# Reading the interface of a nitrilase minibinder

The target is NitA, a bacterial nitrilase, or possibly one domain of it. Its site comprises several largely hydrophobic strands with neighbouring loops and helical residues.

Target sequence: MNYKFTGKFKVCAVQAAPAFLNIEQGIEKAINLIKEAAENGAQLIAFPEVWLPGYPWYIWLDSPAGWSKYVQPYYENSLSVESELFDRLCQAAKTYQIHLVMGFSERAAGTLYISQAFINDNGQLLGVHRKLKPTHVERAVYGEGDGSMAVR

Starting minibinder, 63 residues: MILFSYLFEFAKLSTPEPLIAEVDIFYDPETDEVVITFTDEEGQEATYRVSSEEFEREVLGLN

Computed backbone of the complex, before any changes:
Amino acid sequence: MNYKFTGKFKVCAVQAAPAFLNIEQGIEKAINLIKEAAENGAQLIAFPEVWLPGYPWYIWLDSPAGWSKYVQPYYENSLSVESELFDRLCQAAKTYQIHLVMGFSERAAGTLYISQAFINDNGQLLGVHRKLKPTHVERAVYGEGDGSMAVR
Amino acid sequence: MILFSYLFEFAKLSTPEPLIAEVDIFYDPETDEVVITFTDEEGQEATYRVSSEEFEREVLGLN
Repeated sequence: MNYKFTGKFKVCAVQAAPAFLNIEQGIEKAINLIKEAAENGAQLIAFPEVWLPGYPWYIWLDSPAGWSKYVQPYYENSLSVESELFDRLCQAAKTYQIHLVMGFSERAAGTLYISQAFINDNGQLLGVHRKLKPTHVERAVYGEGDGSMAVR
Repeated sequence: MILFSYLFEFAKLSTPEPLIAEVDIFYDPETDEVVITFTDEEGQEATYRVSSEEFEREVLGLN
């Protein structure tokens, strides 16, 4: 069976700096970027890995003993899928009628995951994907995913 | 997901934030591949090919 299909659409790839260790400012910045992308005709906006709340660069610069001052703030600024702040992302995707792919540090049951959320242009969470194998140093912060996708 | 990996790879070649790109996704029946082409606002293009099997596995499994 031979068939062709063509899918043409406009995407926005976010290159703006994250709001490091400030989840509330990160969400606000994300919503502004979502609005701007939609106003420029994008049908989908994608954020890079762990854009909320930013990459934990300190694991490359300090020893484990020096990491202690970042552990709690990073955990506190990591995002739960069930949170009101996460719901604000879903509502922004609906309000501006744009698909959203969000890279974030996911807080679940005391563990952090490198996660990617897929939210449609009606604000519905389609799924969350957890990275199977963080790099060696990233395992100081994140757990391993199991390859499954959480679907609603 | 493979599509967004390609998108951010293309973004490294493009000028400044945010990247707005047109994406063309189609199936090539001669090679059994999904072909993904990004075109930025300045006309710069990049094309990425992935087997239909791998594309379906990545989309369905989201690994």

The binder's first strand pairs with the target's backbone from Gly7 to Ala13, while its first helix covers target residues including Val11, Ala46 and Phe47. All structures and binding effects here are computed, not measured. Each candidate is compared with the baseline, the best design so far, and only improvements carry forward.

## I25N

Does I25N leave predicted binding unchanged? No, it goes down. Binder Ile25, on the first strand, packs against target Phe9 and shares a backbone hydrogen bond with Gly7. Asparagine trades both for a hydrogen bond to the backbone of target Phe5. A polar amide probably suits this nonpolar patch poorly.

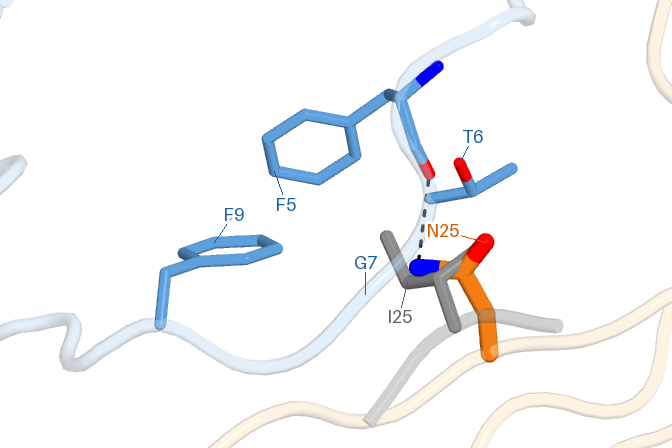
I25N near target Phe5, Gly7 and Phe9, with the old side chain gray, the new one orange and target residues blue. Each close-up shows one of several predicted models, with close polar atoms joined by dashes; a bond that most other predictions lack is treated as absent in the text.

## E17N and P29E

True or false: E17N with P29E would boost predicted affinity. False; it stays level. Both are loop changes. Asparagine rests against target Gln15 as glutamate does, suggesting the charge is dispensable, and position 29 has no lasting target contact either way.

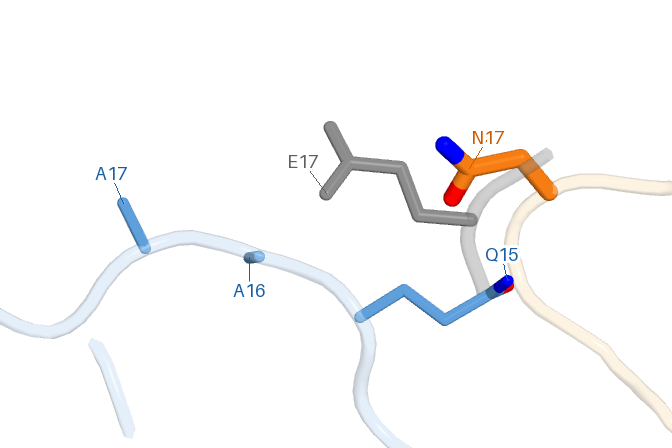
E17N beside target Gln15, Ala16 and Ala17.

## N63D

Is complex formation favoured or disfavoured by N63D? Neither, in the prediction. The binder's last residue goes from no stable contact to grazing target Gly147, so the added charge has little to act on.

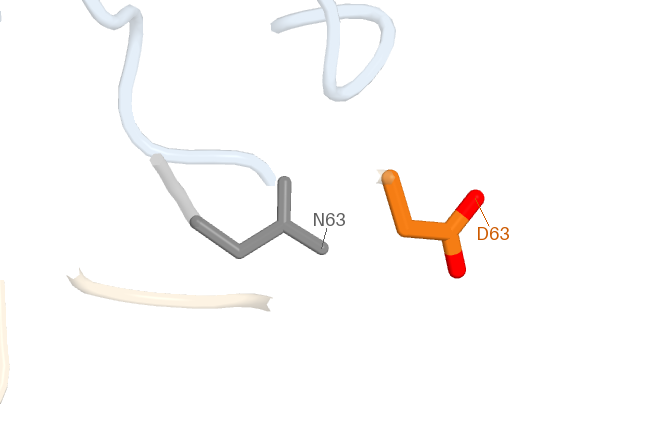
N63D, with the old binder overlaid on the new pose and no target residue close enough to draw.

## E22L and I25F

Is the candidate with E22L and I25F predicted to bind less well than the baseline? Yes, much weaker binding is predicted, and no reliable pose emerges. In the baseline's first strand, Glu22 only skims target Lys8, Phe9 and Lys10, while Ile25 packs against Phe9. A bulky ring might disrupt the strand pairing, but neither change can be singled out.

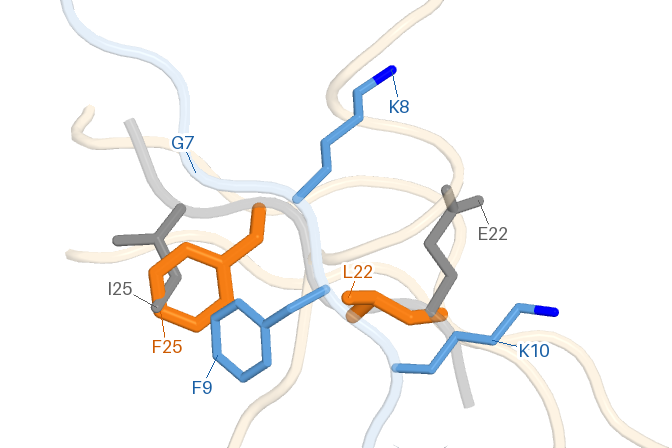
E22L and I25F overlaid on the earlier pose, beside target Gly7, Lys8, Phe9 and Lys10.

## Y27M

How does Y27M fare against the baseline? About equally, by prediction. Tyrosine on the first strand brushes target Phe5, and methionine brushes target Met1 instead. Binder Ile25 gains packing on Phe5, but position 27 itself seems peripheral.

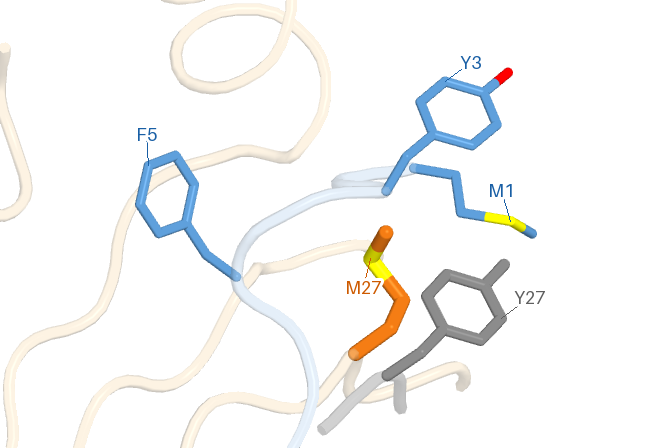
Y27M near target Met1, Tyr3 and Phe5.

## A21D

What is the call on A21D: keep, cut or indifferent? Cut; predicted binding worsens sharply. Binder Ala21 lies midway along the paired strand, its backbone hydrogen-bonded to target Val11. With aspartate, no dependable pose is found, plausibly because a charge is costly to bury in this hydrophobic seam.

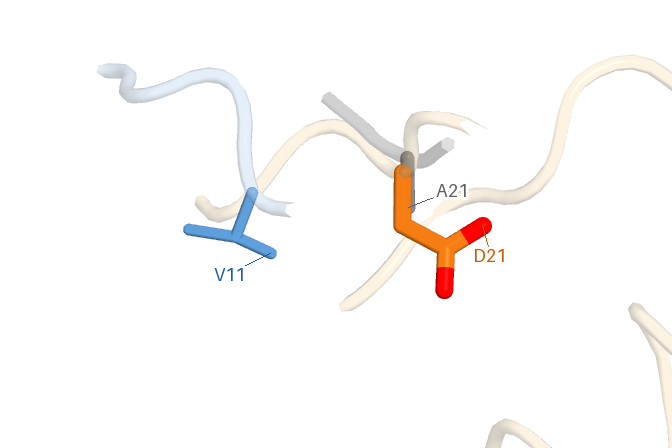
A21D beside target Val11.

## F8Q and P18A

Do F8Q and P18A leave predicted binding unchanged? Yes, roughly. On the first helix, Phe8 covers target Ala13, Ala46, Phe47 and Pro48, whereas glutamine only grazes the last two. On the strand, alanine loosens Pro18's contact with target Cys12. Meanwhile, binder residues 14, 16 and 17 gain backbone hydrogen bonds to target Gln15, which may offset the lost packing.

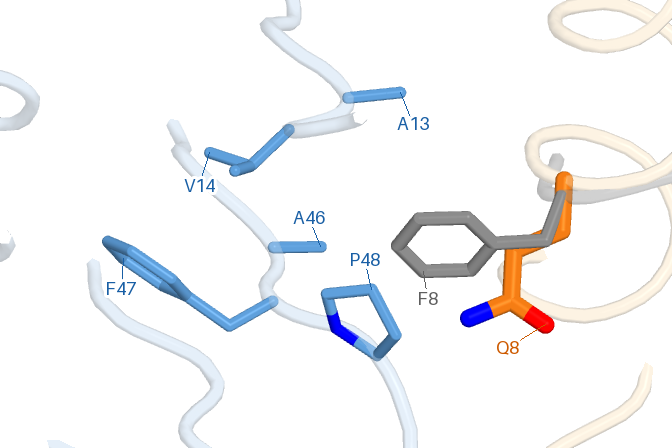
F8Q among target Ala13, Ala46, Phe47 and Pro48.

## P16K and G61A

True or false: P16K with G61A would raise predicted affinity. True, and this becomes the baseline. Loop position 16 only brushes target Gln15 before and after. Ala61, in the second helix, lightly touches target His129 and Met149 where glycine has no lasting contact, and binder Val59 gains packing on target Phe5. Alanine may steady the helix, or removing proline may relax the loop; the candidate cannot separate these.

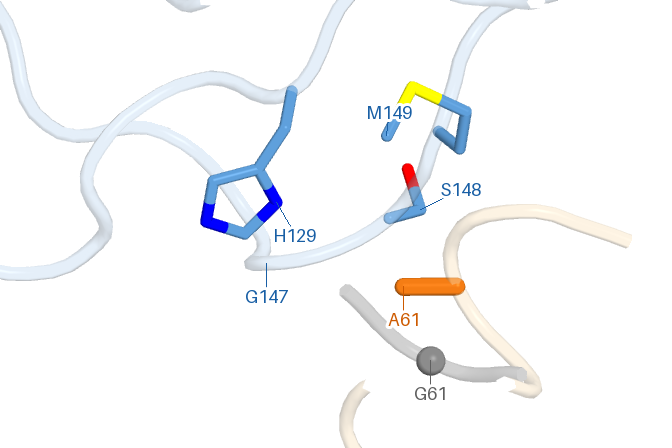
G61A near target His129, Gly147, Ser148 and Met149.

## F55H and L62F

Do F55H and L62F favour or disfavour the complex? Neither; computed binding is similar. In the second helix, histidine gives up Phe55's packing on target Phe5. Phe62 retains leucine's contact with target Phe118 and swaps Met149 for Leu126. These effects may be small or may cancel.

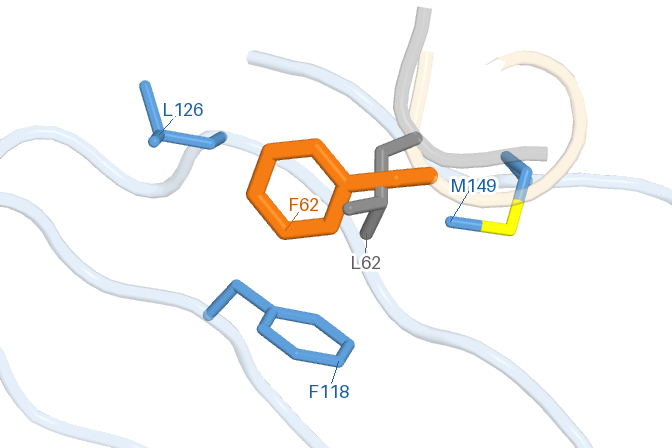
L62F beside target Phe118, Leu126 and Met149.

## F8H and L62R

Would F8H with L62R be expected to bind less well? Yes, weaker binding is predicted. His8 keeps phenylalanine's contacts with target Ala46 and Pro48 but loses Ala13 and Phe47. Arg62, like leucine, lies against target Phe118 and Met149. Both changes bring polarity to greasy surfaces, so either could be responsible on this evidence.

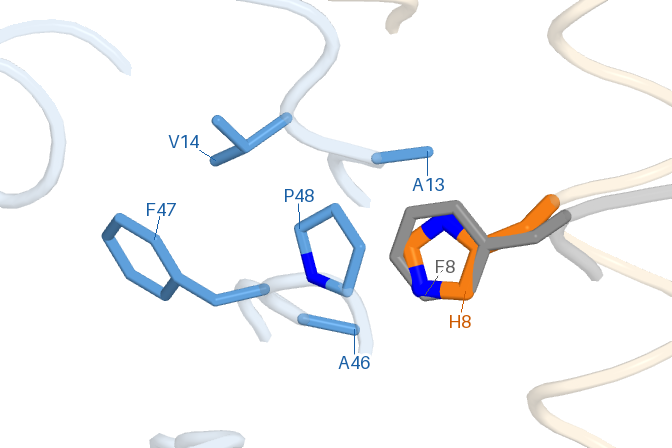
F8H among target Ala13, Ala46, Phe47 and Pro48.

## L62R

How does L62R fare alone? About as well as the baseline, in the model. Arginine's long aliphatic stem can stand in for leucine: it stays on target Phe118 and exchanges Met149 for His129. This points to F8H, alone or in combination, as the previous candidate's problem.

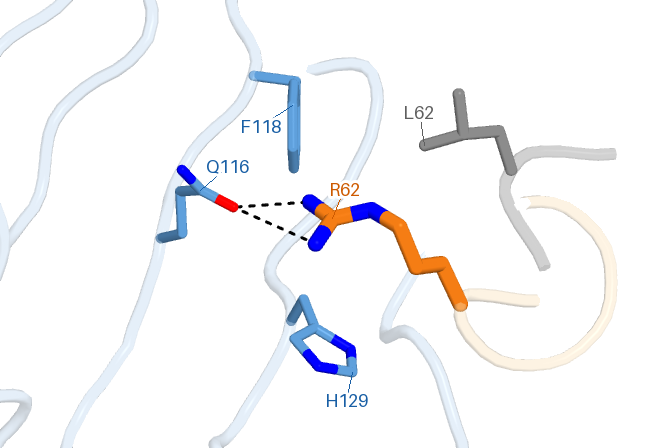
L62R near target Gln116, Phe118 and His129, with the old binder overlaid on the new pose.

## K16A

Keep, cut or indifferent on K16A? Indifferent; predicted binding is flat. Both residues merely graze target Gln15. The earlier gain therefore probably owes little to lysine's charge, and more to losing proline, adding Ala61, or both.

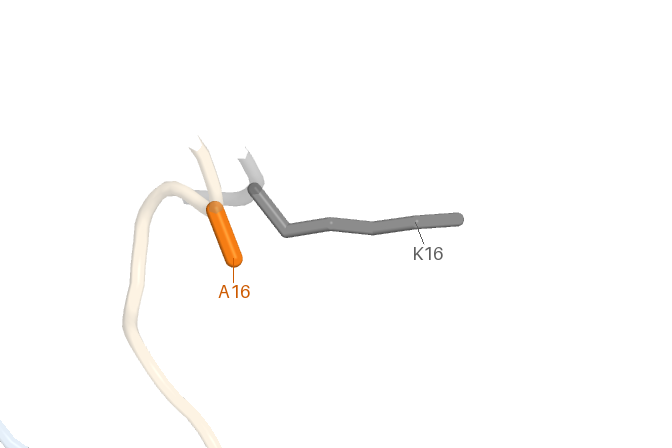
K16A, with no target residue close enough to draw.

## N63D with Lys16 and Ala61 in place

Does N63D leave this baseline's predicted binding unchanged? Yes. Asparagine now brushes target Lys4, but aspartate makes no stable contact, so the opposite charges yield no salt bridge.

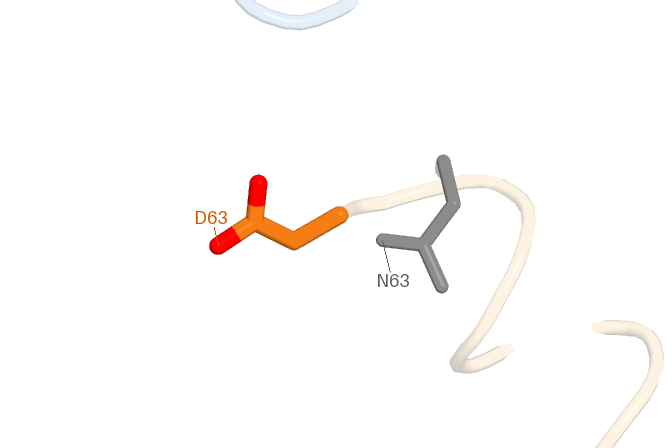
N63D, with the old binder overlaid on the new pose and no target residue near enough to show.

## V23Y

True or false: V23Y would improve predicted affinity. False; it falls steeply, and no credible pose remains. Binder Val23 both packs against target Phe9 and pairs with its backbone. Compact, branched valine suits a strand, and tyrosine is probably too large for this space.

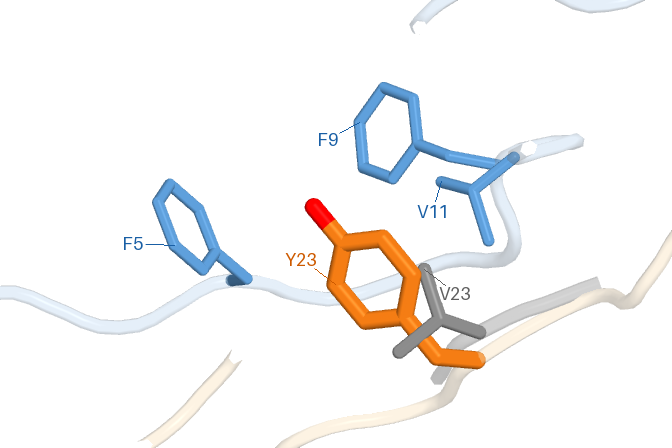
V23Y near target Phe5, Phe9 and Val11.

## M1L and F55Y

Is the complex favoured or disfavoured by M1L with F55Y? Disfavoured, by prediction. At the binder's N-terminus, leucine keeps methionine's backbone hydrogen bond to target Gln116 and its packing on Phe118, and adds His129. Tyr55, like phenylalanine, rests on target Phe5. These contacts do not explain the decline, and neither change is isolated.

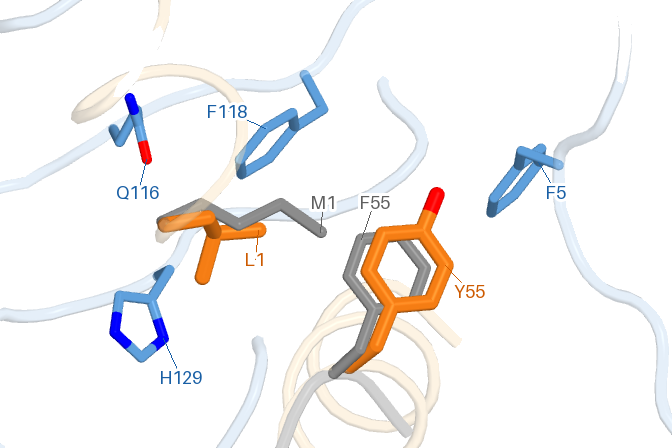
M1L and F55Y near target Phe5, Gln116, Phe118 and His129.

## P18L

Is the P18L candidate expected to bind less well than the baseline? No; much better binding is predicted, and this becomes the baseline. At the start of the binder's strand, proline packs only on target Cys12. Leucine also reaches Val14 and the helical Leu33 and Glu36, while binder Ser14, Lys16 and Glu17 gain backbone hydrogen bonds to target Gln15. Similar bonds appear with F8Q and P18A, so removing proline may free the loop, with leucine's hydrophobic reach adding further benefit.

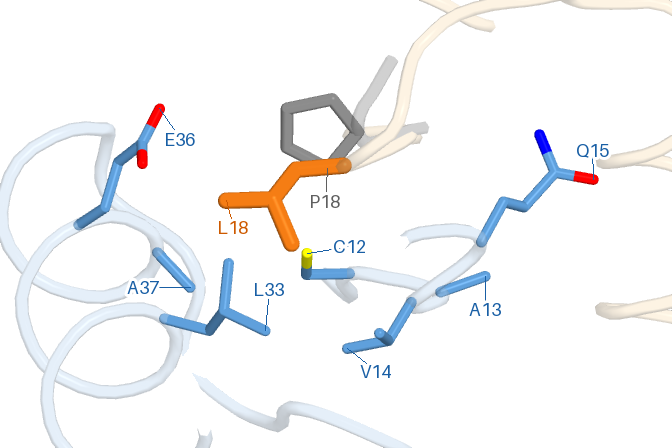
P18L among target Cys12, Val14, Leu33 and Glu36.

## L60R

How does L60R compare with the baseline? It is predicted to fare about equally. Neither side chain at this second-helix position holds a target contact. Binder Ile25 loses its backbone hydrogen bond to target Gly7, apparently at little cost.

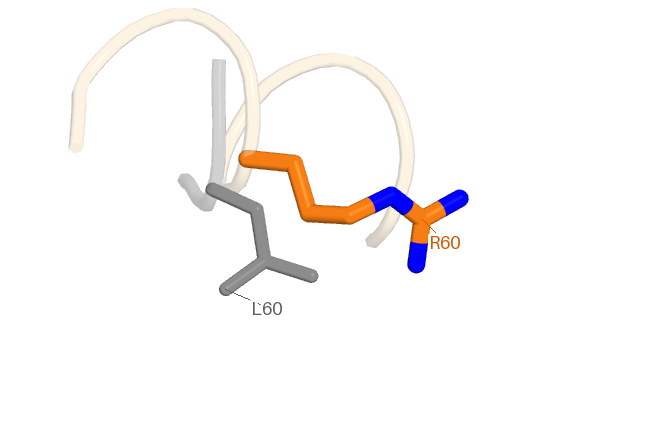
L60R, with no target residue within drawing range.

## A11K

Keep, cut or indifferent on A11K? Cut; computed binding is far worse. Ala11, in the first helix, sits against target Gln15 and hydrogen-bonds to it through the backbone. Lysine loses that bond, though it adds packing on target Ala13 and a hydrogen bond to Val14's backbone. A long, charged side chain probably fits badly in this close approach, despite the new contacts.

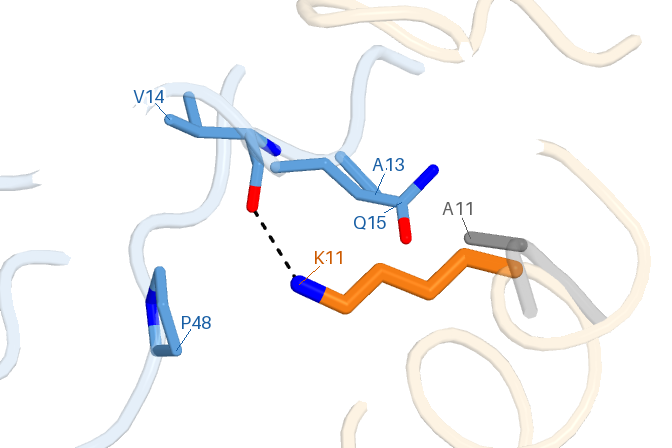
A11K near target Ala13, Val14, Gln15 and Pro48.

## I25P

Does I25P leave predicted binding unchanged? No, it goes up, and the change is kept. Proline rests on target Gly7, giving up isoleucine's backbone hydrogen bond there and its packing on Phe5 and Phe9. Elsewhere, binder Leu60 gains target Tyr3 and Leu62 gains Phe5 and Leu44, while binder Phe4 loses Phe118. A compact, rigid residue may end the pairing neatly and let the second helix settle closer.

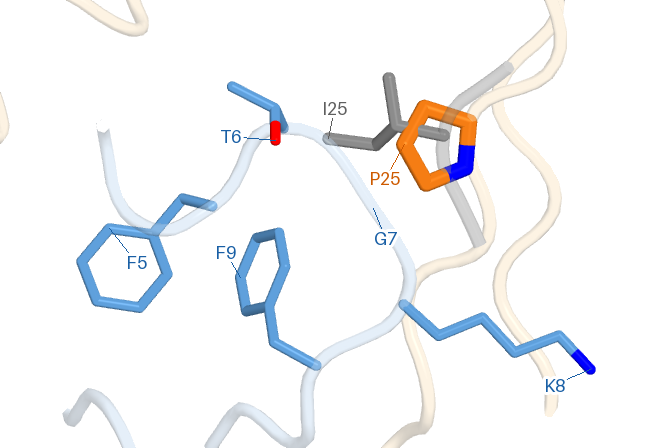
I25P beside target Phe5, Gly7, Lys8 and Phe9.

## What the target wants

The best design carries P16K, P18L, I25P and G61A. It is predicted to bind far better than the start, with a confidently modelled interface.

Final sequence: MILFSYLFEFAKLSTKELLIAEVDPFYDPETDEVVITFTDEEGQEATYRVSSEEFEREVLALN

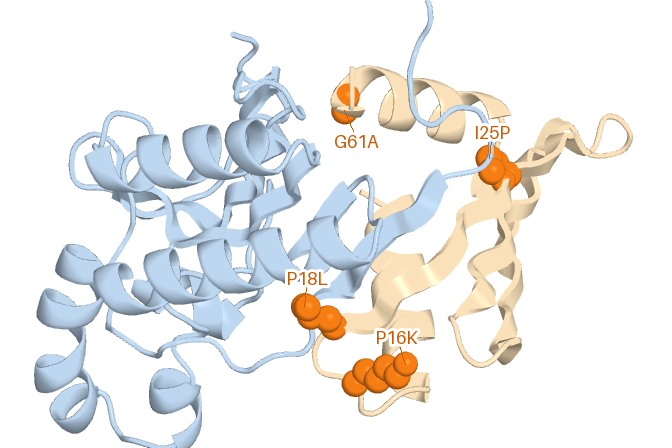
The final complex, with the target pale blue, the binder pale orange and the changed side chains as orange spheres.

The predictions favour a binder strand whose residues 19, 21 and 23 pair with target Ala13, Val11 and Phe9. They favour compact, nonpolar side chains at 21 and 23, leucine at 18 to reach the target's helix, and proline at 25 over isoleucine or asparagine. The preceding loop holds target Gln15 through backbone bonds and tolerates different side chains at 16 and 17.

In the binder's first helix, Phe4, Leu7 and Phe8 supply hydrophobic cover, although the need for Phe8 is inferred only from paired changes. Position 11 favours small alanine. Position 62 meets target Phe118 with leucine, phenylalanine or arginine, while 27, 29, 60 and 63 tolerate the changes tried.

Above all, the predictions favour avoiding charge or bulk where the partners approach closely, as with aspartate at 21, tyrosine at 23 and lysine at 11.